# Side-chain swaps in a minibinder against a bacterial adhesin

The surface this binder covers on its target, a bacterial adhesin, runs from a helix bearing glutamates and a tyrosine across to strands rich in small and aromatic side chains, with loops at the rim. The binder is a 64-residue minibinder that faces it with two helices and their connecting loop.

Target sequence: MFNVTEAAQSEVAEYFKENELKPIRVFLHQGCGGPQIALAVDEKRDDDSIYEFAGVEYVIEKDFLNHAQPIEVDFQAMAGFTVTSNLQLSPGGGCGGCGSSDSCCS

Starting binder: SHFKSRAELEREFLIRAMAIVQIARRNGSADEIRRLIRKAYRRYVREAGEPDPRLLRRGLAMAN

Co-folded model of the target and the binder:
Amino acid sequence: MFNVTEAAQSEVAEYFKENELKPIRVFLHQGCGGPQIALAVDEKRDDDSIYEFAGVEYVIEKDFLNHAQPIEVDFQAMAGFTVTSNLQLSPGGGCGGCGSSDSCCS
Amino acid sequence: SHFKSRAELEREFLIRAMAIVQIARRNGSADEIRRLIRKAYRRYVREAGEPDPRLLRRGLAMAN
């Protein structure tokens, strides 16, 4: 199960008003605070499930979708695109304040 | 009123710049992301009626 709210659909449409229409990939991204689900333009691949909302294709690797569903993409003015899922993506803790060092510290 | 304040126009530009960075970050070059942010800034200038170079710099900084 995969859904995109009207708010998220509207913001994606605004982006594609000035850009070539391309698929949007939903994927797991390793951030400093741990894994997060993110979205970005990408090309379709053979191992994707494909969803369409308002003329925009969303692509999600099939194995990832099976573990993460239901997935919902939303947009909030203060946070940008946000993604909720069935994955247990507990933040390991904030990784802020790392200055010029390459190590994350608490 | 049917028109937007400058504060609202500023907020809309910064929101759009954030969305551009999120959507383009995987495969977009920094130059392409900055180009898209500059396009969004031109819309701000049209609606606000004057440029705001500090606002543009804030938007472009998101591409770093």

All structures and binding effects here were predicted by computer, and none is a laboratory result. Each mutant was made from the running best and compared with it.

## R43Y

R43Y, in the binder's second helix, was expected to give a weaker binder. Arg43 had formed a salt bridge with target Glu14, and with tyrosine there was no reliably placed complex. Tyrosine has no positive charge, so the lost pairing is a likely cause.

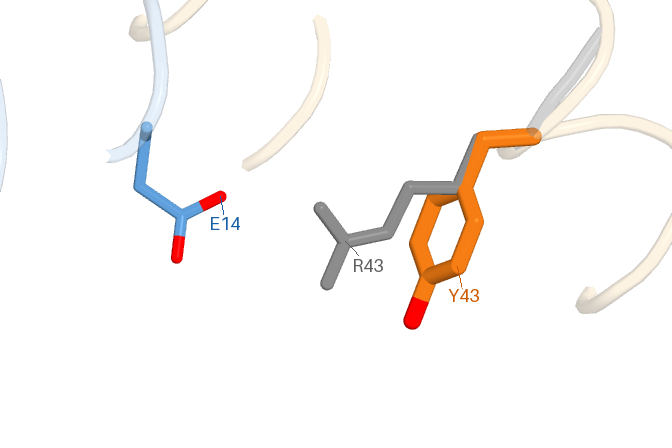
R43Y laid onto the earlier pose near target Glu14, with the old side chain gray, the new one orange and target residues blue. These views use one predicted model apiece and draw its polar contacts as dashes; the text follows the consensus of the predictions, so the two can differ.

## R16K

The first-helix swap R16K kept the charge, yet the prediction was a weaker binder. Arg16 had bridged to target Glu11 and Glu14 while lying against the latter. The mutant's position was uncertain, but lysine's single amine may span neighboring carboxylates less well than arginine's broad guanidinium group.

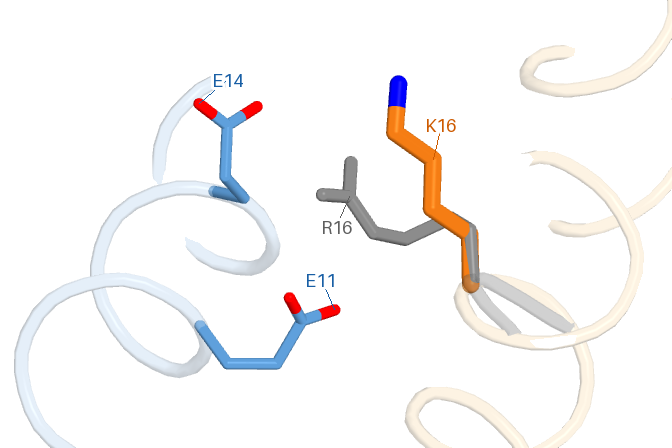
R16K overlaid on the earlier pose, beside target Glu11 and Glu14.

## I15V/L36A

I15V/L36A trimmed a side chain in each helix and was expected to bind about as well as the start. Binder position 15 moved from target Phe75 and Ala77 to Met78 and Ala79, while position 36 left target Tyr15 and only grazed Asn19.

Binder Arg16 lost its hold on target Glu14, but new contacts, including binder Ala24 against target Tyr15, may have compensated. Neither swap was kept.

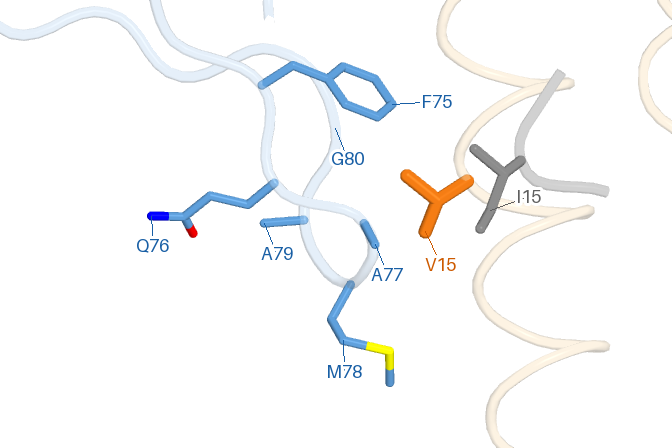
I15V beside the target stretch from Phe75 to Gly80.

## R16Q

A weaker binder was also expected from R16Q. Glutamine can form hydrogen bonds but cannot replace the salt bridges to target Glu11 and Glu14, and no dependable pose emerged. Together with the lysine result, this suggests that both charge and shape matter here.

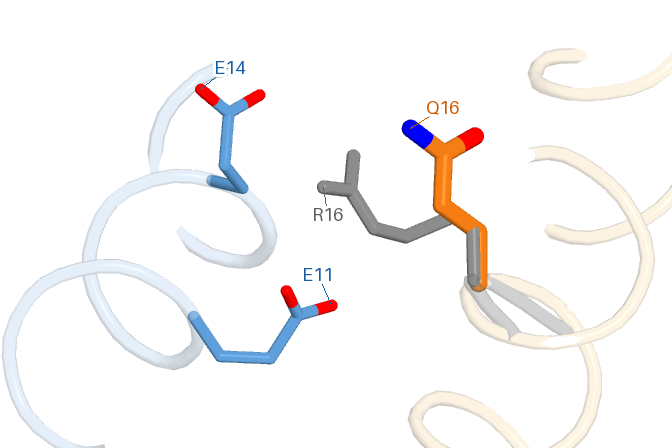
R16Q placed on the earlier pose, with target Glu11 and Glu14.

## I23L/N27K

I23L/N27K, in the first helix and the loop, was expected to be a stronger binder. Leu23 kept isoleucine's contacts with target Tyr15 and Phe81 and its backbone hydrogen bond to Val41, and also reached target Leu39. Lys27 traded asparagine's hydrogen bonds to target Val41 and Asp42 for a salt bridge with Asp42.

Elsewhere, binder Arg25 met target Ala40, and binder Lys39 switched from a hydrogen bond to a salt bridge with target Glu18. Fuller packing or charge pairing could explain the gain. Both swaps entered the running best.

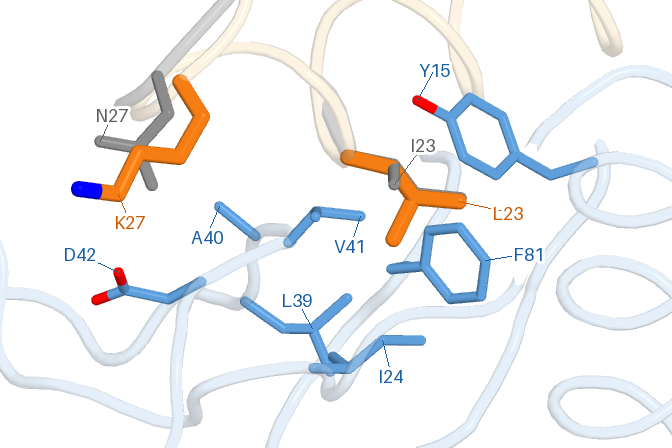
I23L/N27K among target Tyr15, Leu39, Val41, Asp42 and Phe81.

## L36D

With L36D, the design was expected to be a much weaker binder. Leu36, on the second helix, had rested against target Asn19 in the running best, and the mutant could not be placed with confidence. A short, charged side chain may have left this region underpacked in this version of the binder.

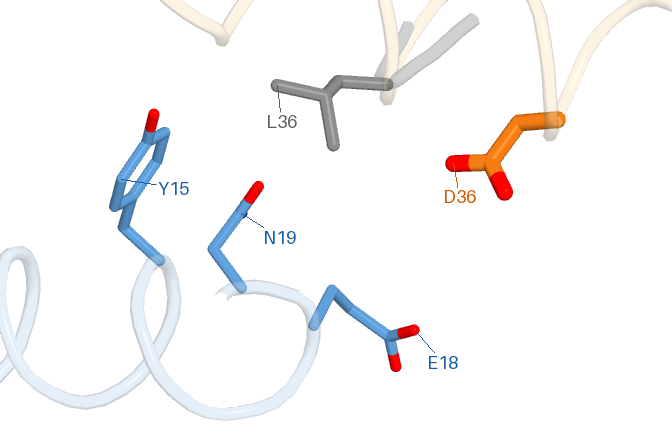
L36D overlaid on the earlier pose, near target Tyr15, Glu18 and Asn19.

## M18N

M18N left predicted binding essentially unchanged. Met18, on the first helix, had lain across target Ala79 and Gly80, which asparagine only brushed, while binder Arg16 gained packing against target Glu11. The methionine contact appears to contribute little. The swap was not carried forward.

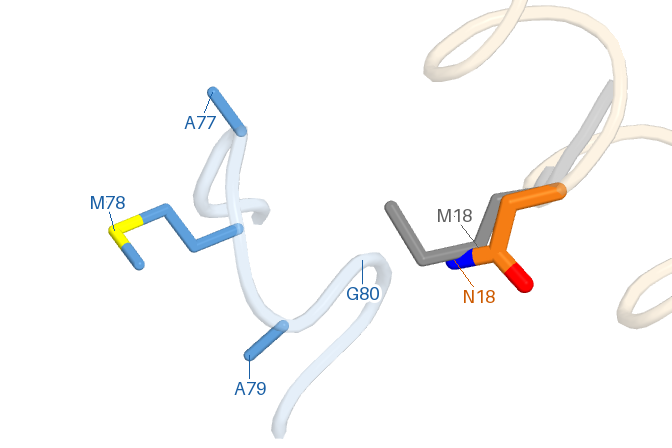
M18N next to target Ala77, Met78, Ala79 and Gly80.

## R26Y/L36E

The pair R26Y/L36E was expected to make a weaker binder. In the loop, Arg26 had touched target Phe27 and Ala40 and paired with Asp42, though close to the target's positive Arg25 and Arg45. Tyr26 lay against Ala40 and Asp42 without that salt bridge, and neighboring binder residues lost some packing.

Binder Glu36 hydrogen-bonded to target Asn19 but brought negative charge near Glu18. Either swap could have been responsible.

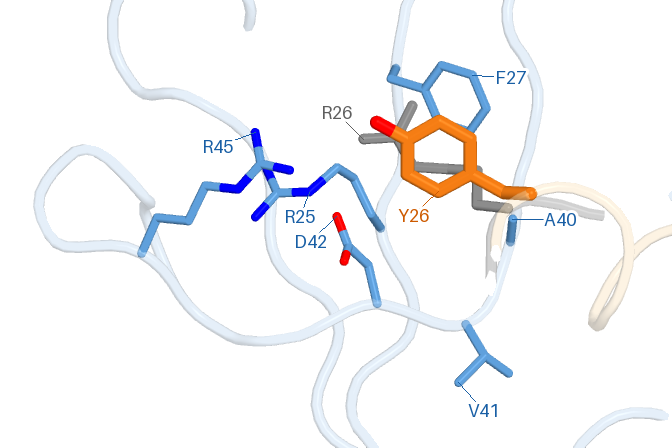
R26Y with target Arg25, Phe27, Ala40, Asp42 and Arg45.

## Q22Y/R26I

Q22Y/R26I was predicted to be a far weaker binder, with no trustworthy bound arrangement. Gln22, on the first helix, had fitted against target Gly80 and Phe81 and hydrogen-bonded to the Phe81 backbone, a close approach that a bulky ring may not manage. Isoleucine at binder position 26 also could not pair with target Asp42. The two effects were not separated.

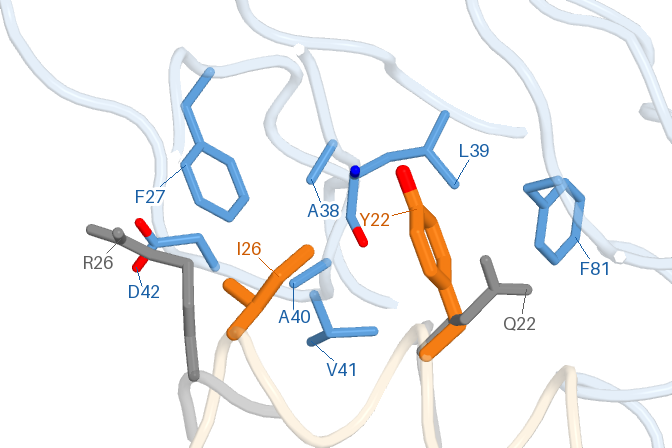
Q22Y/R26I set on the earlier pose, with target Phe27, Ala40, Asp42 and Phe81.

## K27I/R43F

A much weaker binder was the expectation for K27I/R43F. Binder Lys27 and Arg43 had formed salt bridges with target Asp42 and Glu14, respectively. No convincing complex was obtained, plausibly because hydrophobic side chains offer neither carboxylate a partner.

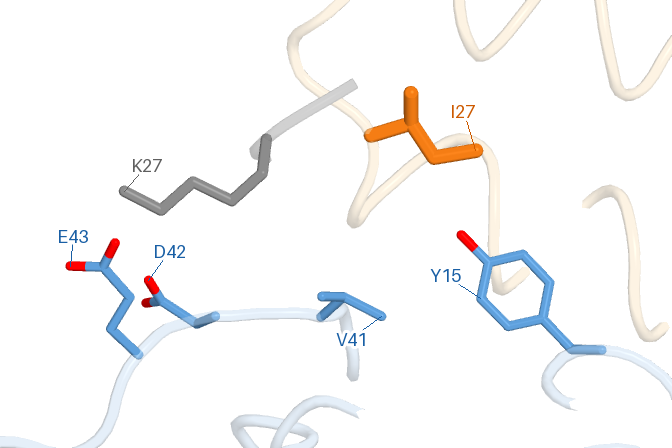
K27I laid onto the earlier pose, near target Val41, Asp42 and Glu43.

## A24L/L36D

A24L/L36D was expected to be a stronger binder and became the running best. Ala24, on the first helix, had just grazed target Tyr15, and leucine lightly touched both Tyr15 and Val41. Where binder Leu36 had met target Asn19, Asp36 lay against Tyr15 and hydrogen-bonded to it. Binder Ala19 also settled onto target Phe75 and Phe81, while binder Lys39 returned to the backbone of target Glu18.

Only Leu24 distinguished this mutant from L36D alone, so it made the difference when aspartate was present. Its light contacts hardly explain that, although it may have altered how the helices sat around Tyr15.

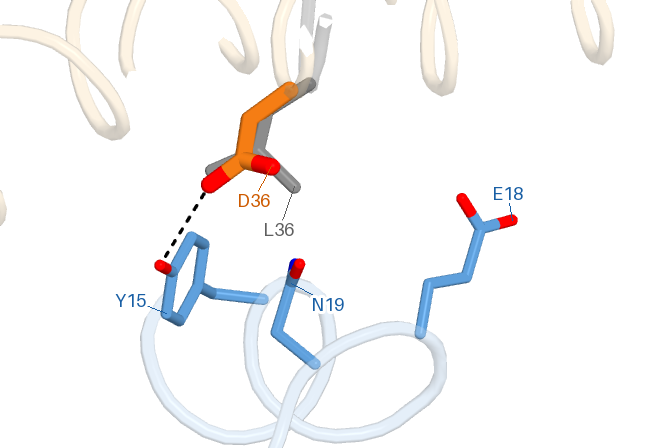
L36D beside target Tyr15, Glu18 and Asn19.

## L24A/D36G

Shrinking both positions with L24A/D36G was expected to give a far weaker binder. The swaps removed leucine's reach toward target Val41 and aspartate's hydrogen bond to target Tyr15, and the pose became uncertain. Glycine may also have loosened the binder's second helix.

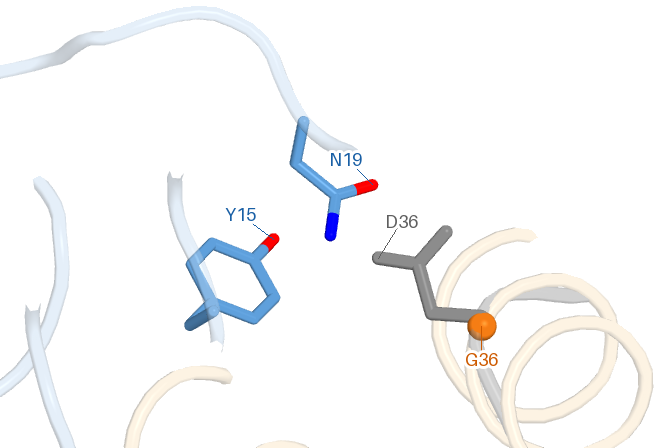
D36G superimposed on the earlier pose, with target Tyr15 and Asn19.

## Q22D/R26Q

For Q22D/R26Q, the prediction was a weaker binder. Asp22 retained a hydrogen bond to the backbone of target Phe81 but no longer covered Gly80. Gln26 stayed against target Phe27 and Ala40 and gained a hydrogen bond to His29, while giving up the Asp42 salt bridge. Either loss may have outweighed the new bond.

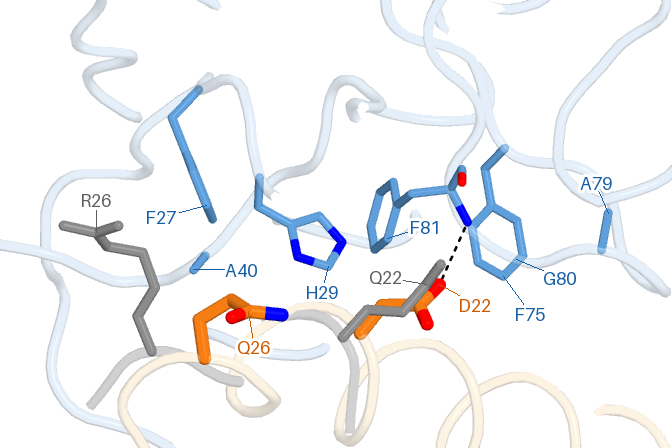
Q22D/R26Q among target Phe27, His29, Ala40, Gly80 and Phe81.

## R16W/R26K

R16W/R26K was expected to be a much weaker binder, and its placement was unresolved. Tryptophan could not reproduce the salt bridges from binder Arg16 to target Glu11 and Glu14, whereas Lys26 at least kept the charge that had paired with target Asp42. The earlier single swaps make position 16 the likelier culprit, without clearing the lysine.

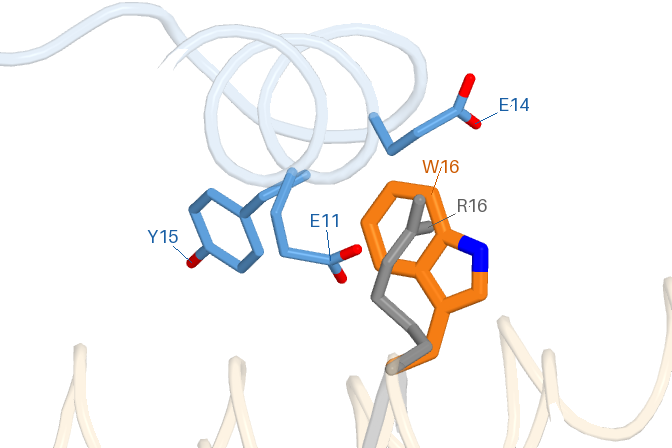
R16W overlaid on the earlier pose, by target Glu11, Glu14 and Tyr15.

## L23V/R25E

Predicted binding fell sharply with L23V/R25E. Binder Leu23 had contacted target Tyr15 and Phe81, and the binder's loop residue Arg25 had lain on target Phe27 and Ala38. There was no reliable pose to inspect. Valine is shorter and less suited to a helix, and glutamate reverses a charge, so either could have disturbed the fit.

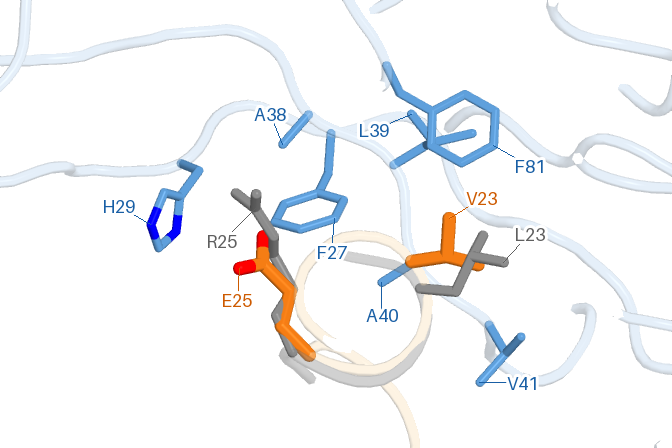
L23V/R25E placed on the earlier pose, with target Phe27, Ala38, Val41 and Phe81.

## I20W

I20W, in the first helix, was expected to produce a far weaker binder. Tryptophan still touched target Tyr15, as isoleucine had. However, binder Met18 lost its packing against target Gly80, and binder Gln22 against both Gly80 and Phe81. The large ring probably levered the helix away from that strand.

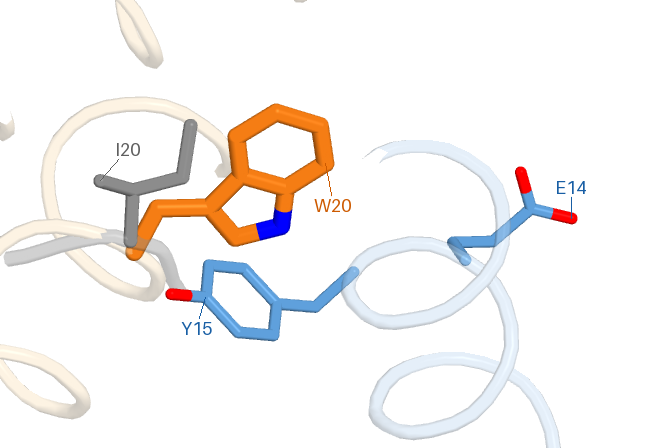
I20W next to target Glu14 and Tyr15.

## M18W/A19Y

The first-helix pair M18W/A19Y was expected to be a much weaker binder. Met18 had covered target Met78, Ala79 and Gly80, while Ala19 had nestled among target Glu11, Phe75 and Phe81. The mutant found no well-defined position. Tyrosine may not fit a space occupied by a methyl group, though the tryptophan could share the blame.

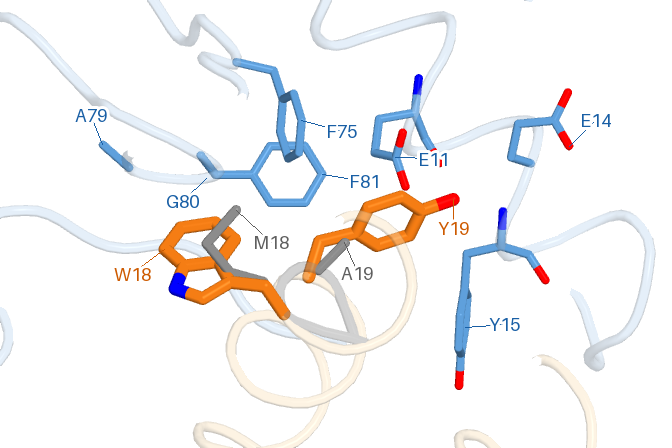
M18W/A19Y laid onto the earlier pose, near target Glu11, Phe75, Ala79, Gly80 and Phe81.

## R26Y

On its own, R26Y was expected to give a stronger binder, and it was kept. Arginine's salt bridge to target Asp42 disappeared, but so did its proximity to the target's Arg25 and Arg45. The ring lay against target Phe27, His29 and Ala38, with a hydrogen bond to Gln36. Binder Leu24 also closed onto target Val41, and binder Lys27 onto target Ala40.

This partly aromatic patch seems to suit a ring with a polar tip. Tyrosine had sat differently in R26Y/L36E, so that result may have reflected Glu36 or the absence of Leu24 in the binder.

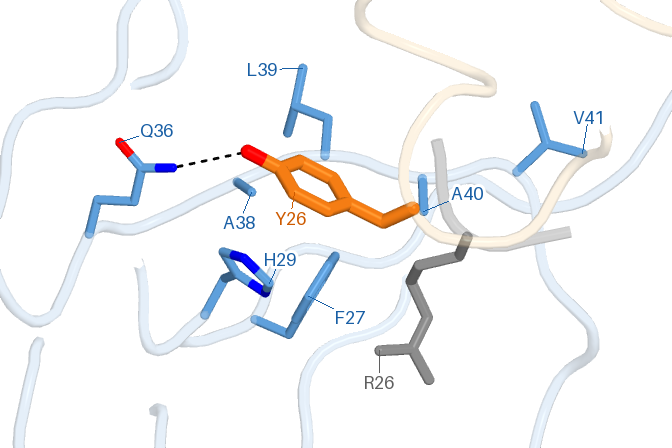
R26Y with target Phe27, His29, Gln36 and Ala38.

## G28Y

The loop swap G28Y was expected to make a stronger binder and joined the running best. Glycine had made no consistent contact, whereas tyrosine rested on target Val41. Covering that hydrophobic side chain probably outweighed the lost contact between binder Lys27 and target Ala40.

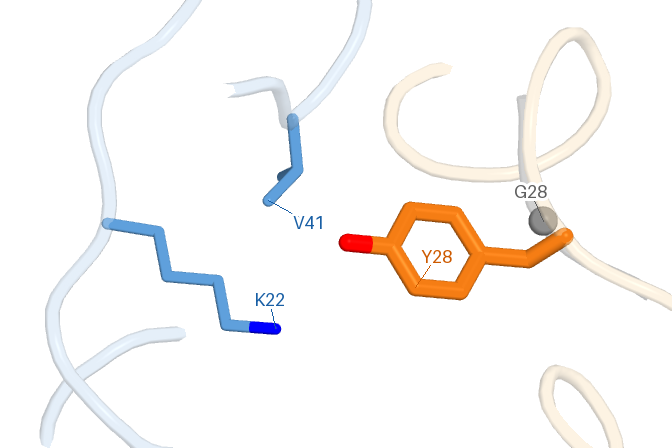
G28Y near target Lys22 and Val41.

## The final design and what the target wants

The overall best carried I23L/A24L/R26Y/N27K/G28Y/L36D. It was expected to be a far stronger binder than the start, and its interface was predicted with confidence.

Final binder: SHFKSRAELEREFLIRAMAIVQLLRYKYSADEIRRDIRKAYRRYVREAGEPDPRLLRRGLAMAN

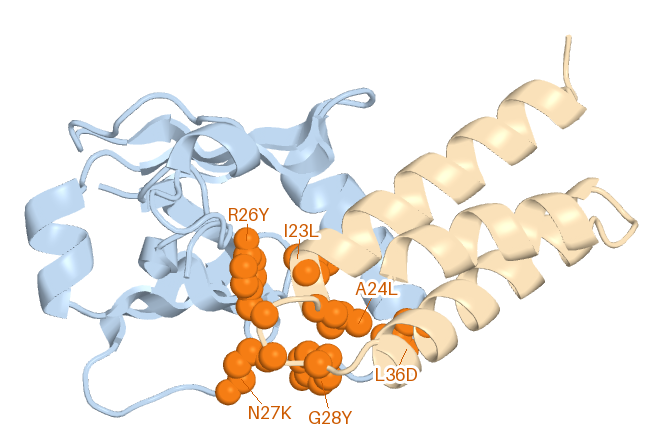
The whole final complex, with the target pale blue, the binder pale orange and side chains that differ from the start as orange spheres.

The predictions favored an aliphatic center on the binder's first helix: a small Ala19 against target Phe75 and Phe81, and Ile20, Leu23 and Leu24 around target Tyr15. Beside it, binder Gln22 hydrogen-bonded to the target backbone at Ala79 and Phe81. Binder Asp36 supplied a polar partner for Tyr15, but was favored only alongside Leu24.

Around that center, they favored positive side chains facing the target's acids, with binder Arg16 at Glu11 and Glu14, binder Arg43 at Glu14, and binder Lys27 at Asp42. Tyrosines at binder positions 26 and 28 extended the interface over the target's strands, while position 18 tolerated a smaller, polar residue.

The predictions argued against replacing binder Arg16, even with lysine, trading Arg43 for an aromatic residue, or putting tryptophan at position 20. Large rings at positions 19 and 22 also looked risky, though they were tried only alongside other swaps. Positions 26 and 36 showed that a swap from an unfavorable mutant can be worth another look once its neighbors have changed.